The target was the AraC family ligand binding domain-containing protein of Pseudomonas aeruginosa.

Target sequence: MLPDPLPVPLFALRIDRAASRTASHRHACGQLYCLERGLLVVEDEHGRQALPPRQIAWIPPGHPHSAHSHGSLAGWSAYLAAEHCRDLPRHPGVLACSAFVALIVERATRWPTGSAWNTERENLLRVLLDELRHAVPQRTRLPYPGDSRLRRIAEALLANPGDPRPAAEWARWSG

Starting nanobody, numbered sequentially along the chain: QVQLQESGGGLVQPGGSLRLSCAASGTPFSPFIVGWYRQAPGKERELVASIPIGDALEYAESVEGRFTISRDNVKNTLYLQMNSLKPEDTAMYYCRDDFYKSWGQGTQVTVSS

All structures, and all judgments of whether a change strengthened, weakened or maintained binding, came from computation rather than measurement.

Candidate 1, L57→A + F99→Y, was predicted to destabilize the complex relative to the starting design. In the nanobody, L57 of CDR2 had formed a backbone hydrogen bond with target A23, and F99 of CDR3 had rested against target F11 and T113. The candidate could not be placed reliably on the target, so its contacts were unknown and neither change could be singled out.

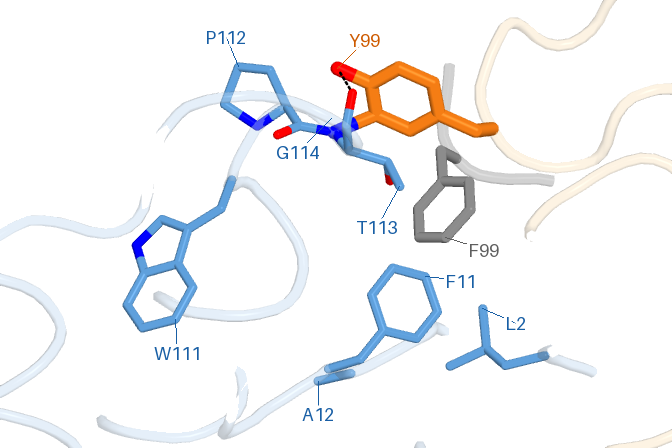
F99→Y near target F11, W111 and T113, with the old side chain in gray, the new one in orange and target residues in blue. These views use one predicted model apiece and draw its polar contacts as dashes; the text follows the consensus of the predictions, so the two can differ.

Candidate 2 carried P52→N + G54→R in CDR2 and was expected to reduce affinity. Both original residues had made backbone hydrogen bonds to target L2. Replacing proline and glycine alters the shapes a loop can adopt, which may have disturbed this pairing, but no dependable binding geometry emerged to confirm it.

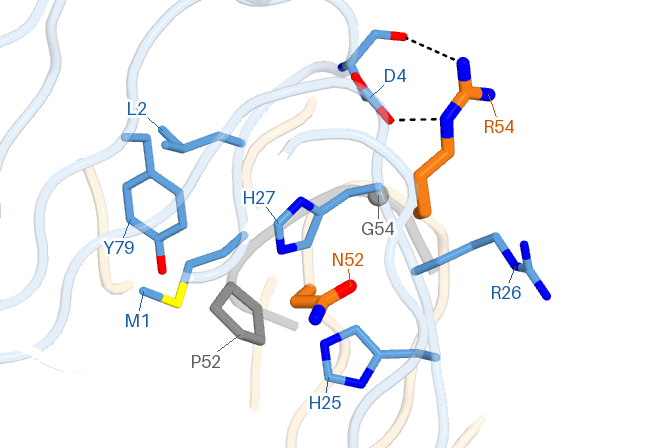
P52→N + G54→R with target L2, H25, H27 and Y79.

For candidate 3, E58→Y + Y59→F, the prediction was a less stable complex. Nanobody E58 had formed a salt bridge with target R17 and a hydrogen bond with S20, while Y59 had paired with the backbone of target R21. Tyrosine cannot supply that salt bridge, whereas phenylalanine could in principle retain the backbone bond. The lost charge was therefore a plausible cause, although the changes were not separated and the candidate's placement was uncertain.

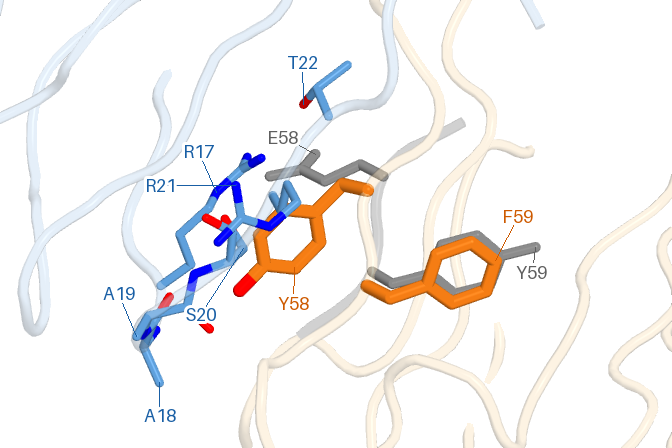
E58→Y + Y59→F overlaid on the earlier design's pose, beside target R17, S20 and R21.

Candidate 4 introduced D98→E in CDR3 and was expected to enhance affinity, so it became the working design. The aspartate had made no persistent contact with the target. Glutamate, longer by a methylene group, just reached target F11 and L13. The added reach may have helped, but such faint contact explained the gain only weakly.

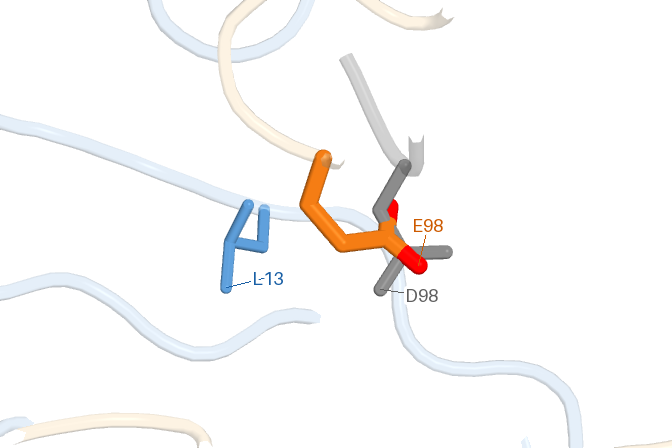
D98→E beside target L13.

In candidate 5, P52→L was predicted to stabilize the complex greatly and was carried forward. The backbone bond to target L2 gave way to packing of the leucine against target T22. Nanobody F32 gained contacts with target L6 and Y79, and I33 also reached Y79, while I53 lost target L2 and E58 lost its packing against R17. These scattered shifts suggested that replacing the proline let the loops resettle, seating CDR1 against hydrophobic target side chains.

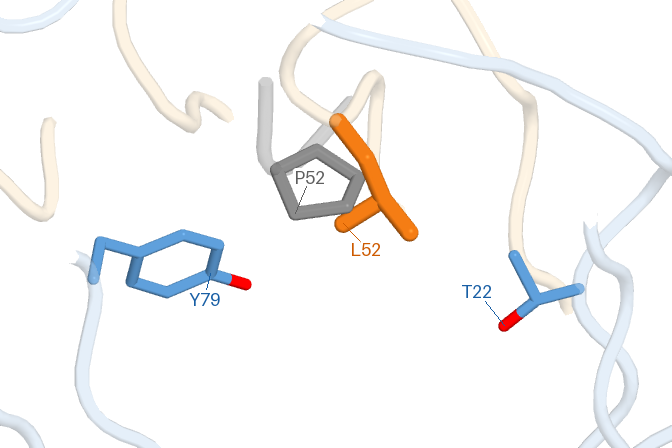
P52→L with target T22 and Y79.

A large reduction in affinity was expected for candidate 6, A56→L. The CDR2 alanine had lain against target H25, and the leucine touched T22 and A23 as well. However, framework residue E64 lost its salt bridge with target R21. The larger side chain may have wedged this stretch of the nanobody out of position, at a cost that the extra contacts did not repay.

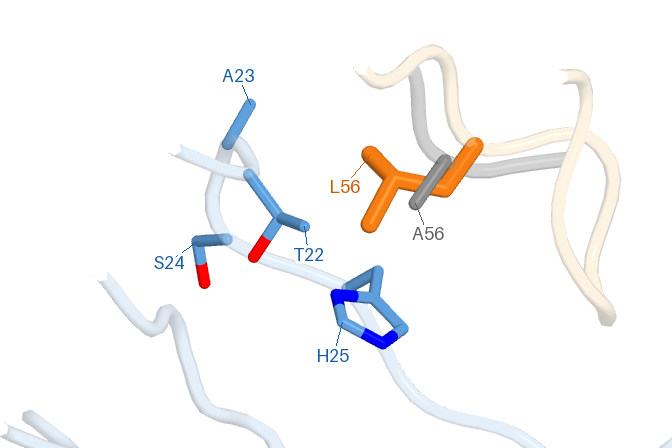
A56→L next to target T22, A23 and H25.

Candidate 7, I53→P + A56→G, was expected to enhance affinity and replaced the working design. Proline kept the isoleucine's contacts with target H27, C29 and Y79 and added P5, while glycine only grazed target H25. A compact ring at 53 and minimal bulk at 56 may have suited the CDR2 turn, but their individual contributions were not resolved.

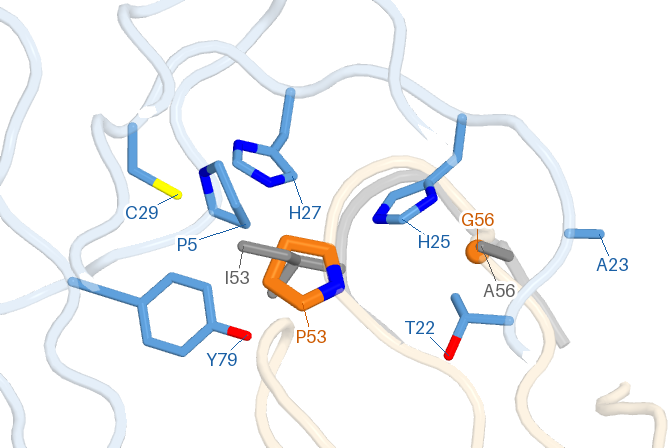
I53→P + A56→G among target P5, H25, H27, C29 and Y79.

With L52→Q, candidate 8 was predicted to leave stability essentially unchanged, and leucine was retained. By this stage the leucine only brushed target T22 and H25. Glutamine formed a hydrogen bond with target Y79, and nanobody F99 and Y100 gained contacts with T113, but P53 lost its packing against target C29 and Y79. These effects apparently offset one another. The tie also suggested that the earlier gain at 52 owed more to removing proline than to leucine's hydrophobicity.

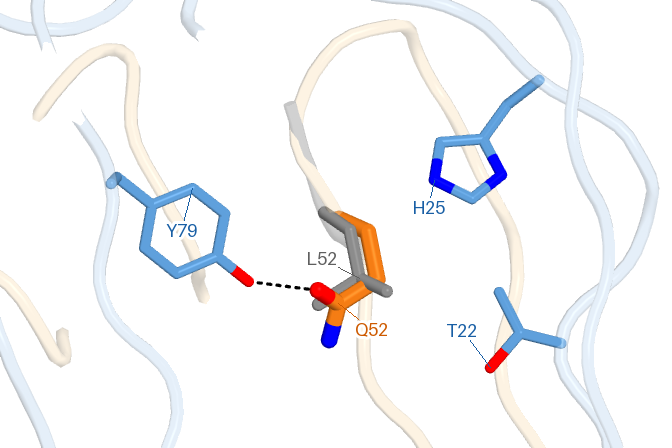
L52→Q near target T22, H25 and Y79.

The change in candidate 9, F99→K, was expected to reduce affinity. In the working design, the phenylalanine lay against target P7, V8 and F11, whereas lysine reached only P7. A flexible, charged side chain was probably a poor substitute for a broad hydrophobic ring on this nonpolar patch.

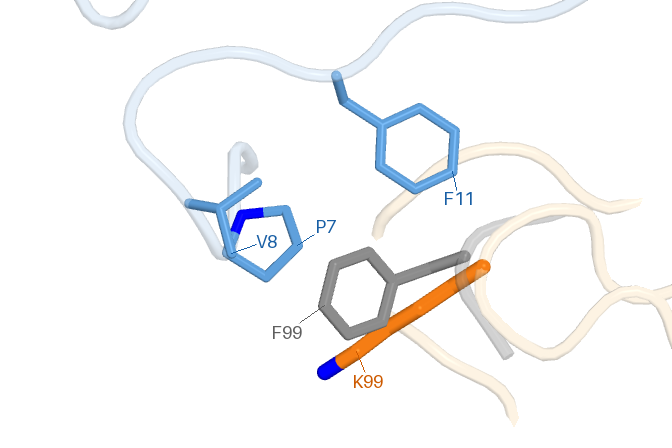
F99→K facing target P7, V8 and F11.

Candidate 10 combined P53→F + E98→D and was predicted to destabilize the complex. Phenylalanine kept target H27 and C29 and reached L6, but gave up P5 and Y79. Shortening residue 98 reduced its packing against target L13 to a marginal contact. Elsewhere, nanobody P31 lost target P5 and Y100 gained T113. Since the reversion undid a previously favorable change, the loss could not be assigned to phenylalanine alone.

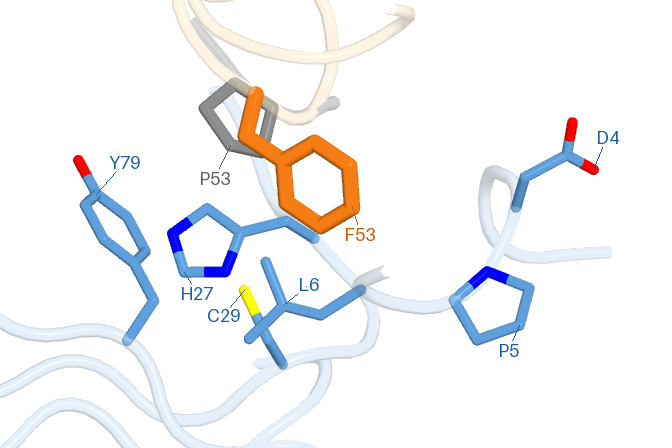
P53→F with target P5, L6, H27, C29 and Y79.

Candidate 11, F32→W + G56→P, was predicted to destabilize the complex severely. Tryptophan preserved the phenylalanine's contacts with target L6, F11 and Y79 and added P5 and P7. Proline pressed against target T22 and H25, and nanobody L52 also met T22. Meanwhile, nanobody P31 and P53 both lost target P5, and P53 lost C29. Added bulk at either changed position may have displaced these neighbors.

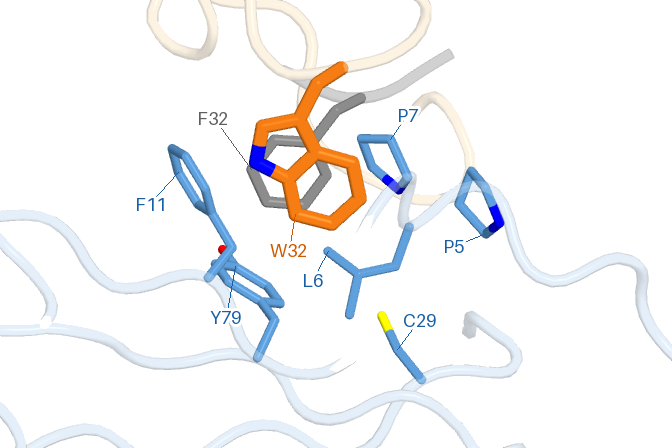
F32→W among target P5, L6, P7, F11 and Y79.

For candidate 12, I33→R in CDR1, affinity was expected to fall sharply. Isoleucine had packed against target Y79, whereas arginine brought a positive charge close to target R17. Nanobody P53 also lost target C29 and Y79, and new contacts from F32 to target L13 and from L52 to H25 did not compensate. Charge repulsion together with lost hydrophobic packing was the likely cause.

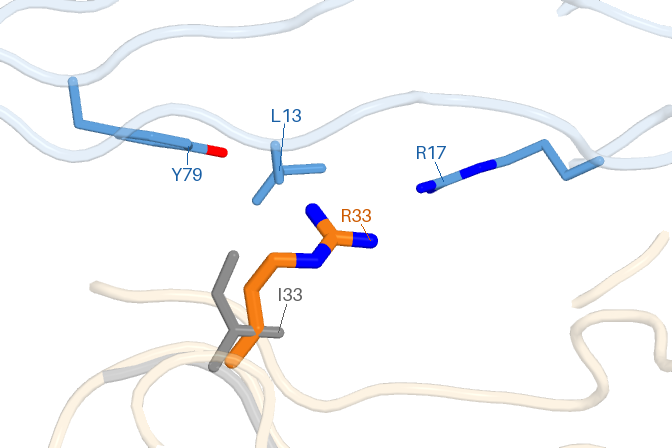
I33→R with target L13, R17 and Y79.

F32→G + G56→L, in candidate 13, was expected to reduce affinity greatly. No reliable arrangement of the complex was obtained. Glycine removed the ring that had contacted target L6, F11 and Y79, while leucine added bulk near target H25, where it had already been unfavorable in candidate 6. Either change could have contributed.

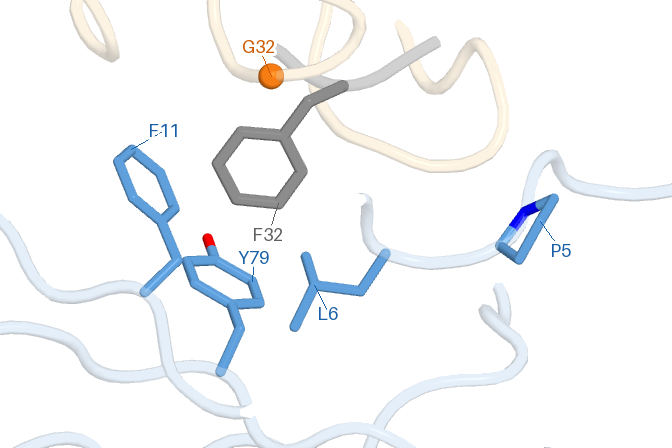
F32→G near target L6, F11 and Y79.

Candidate 14 contained P53→E + F99→L and was predicted to destabilize the complex markedly. Glutamate retained the proline's contacts with target P5, H27, C29 and Y79, but placed a charge in largely nonpolar surroundings. Leucine kept target P7 and F11 but missed V8, and nanobody I33 lost target Y79. The cost of shielding a carboxylate from water and the thinner hydrophobic packing were both possible explanations.

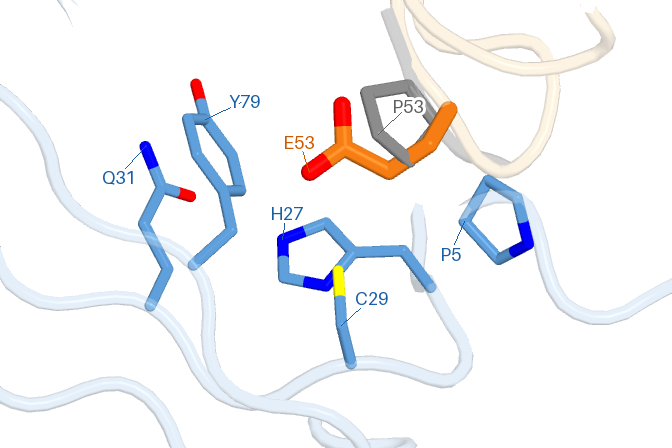
P53→E among target P5, H27, C29 and Y79.

Candidate 15, F32→M + Y59→R, was expected to leave affinity about the same and was not adopted. Methionine maintained contact with target L6, F11 and Y79 and added P7, while arginine preserved the backbone bond to target R21. Nanobody P31 gained target P7 and I33 gained L13, but P53 lost C29, and E64 lost both its packing and its salt bridge with R21. A flexible hydrophobic residue thus appeared acceptable at 32, at least in this combination.

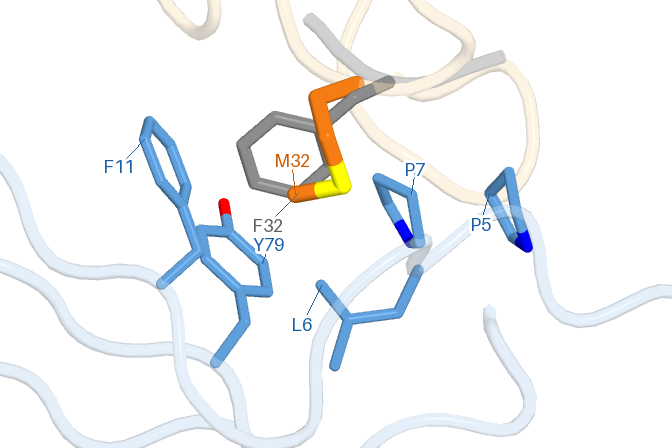
F32→M with target L6, P7, F11 and Y79.

The best design overall was candidate 7, carrying P52→L + I53→P + A56→G + D98→E. It was predicted to form a far more stable complex than the starting nanobody, with a confidently modelled interface.

Final sequence: QVQLQESGGGLVQPGGSLRLSCAASGTPFSPFIVGWYRQAPGKERELVASILPGDGLEYAESVEGRFTISRDNVKNTLYLQMNSLKPEDTAMYYCRDEFYKSWGQGTQVTVSS

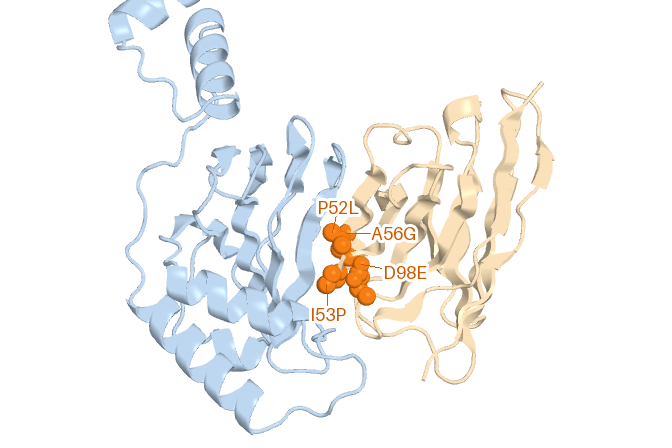
The whole final complex, with the target in pale blue, the nanobody in pale orange and side chains that differ from the start as orange spheres.

Overall, the predictions favored a binder that covered the target's nonpolar surface: phenylalanine or possibly methionine at 32 against target L6, F11 and Y79, isoleucine at 33 against Y79, a compact proline at 53 against P5, H27, C29 and Y79, and phenylalanine at 99 against P7, V8 and F11. Leucine or glutamine suited position 52, a very small residue suited 56, and glutamate was preferred to aspartate at 98, beside target L13.

The favored design also kept its polar attachments. Binder residues 57, 59 and 61 paired with the backbone of target A23, R21 and A19, and the acidic E58 and E64 met target R17 and R21. Binder Y100 and K101 added hydrogen bonds to target T113 and to the backbone of T109 and W111, although neither was varied. The predictions argued against positive charge at 33 or 99 and bulk at 56 and, less certainly because the changes came in pairs, against a charged or large aromatic residue at 53, glycine or tryptophan at 32, and loss of the acid at 58.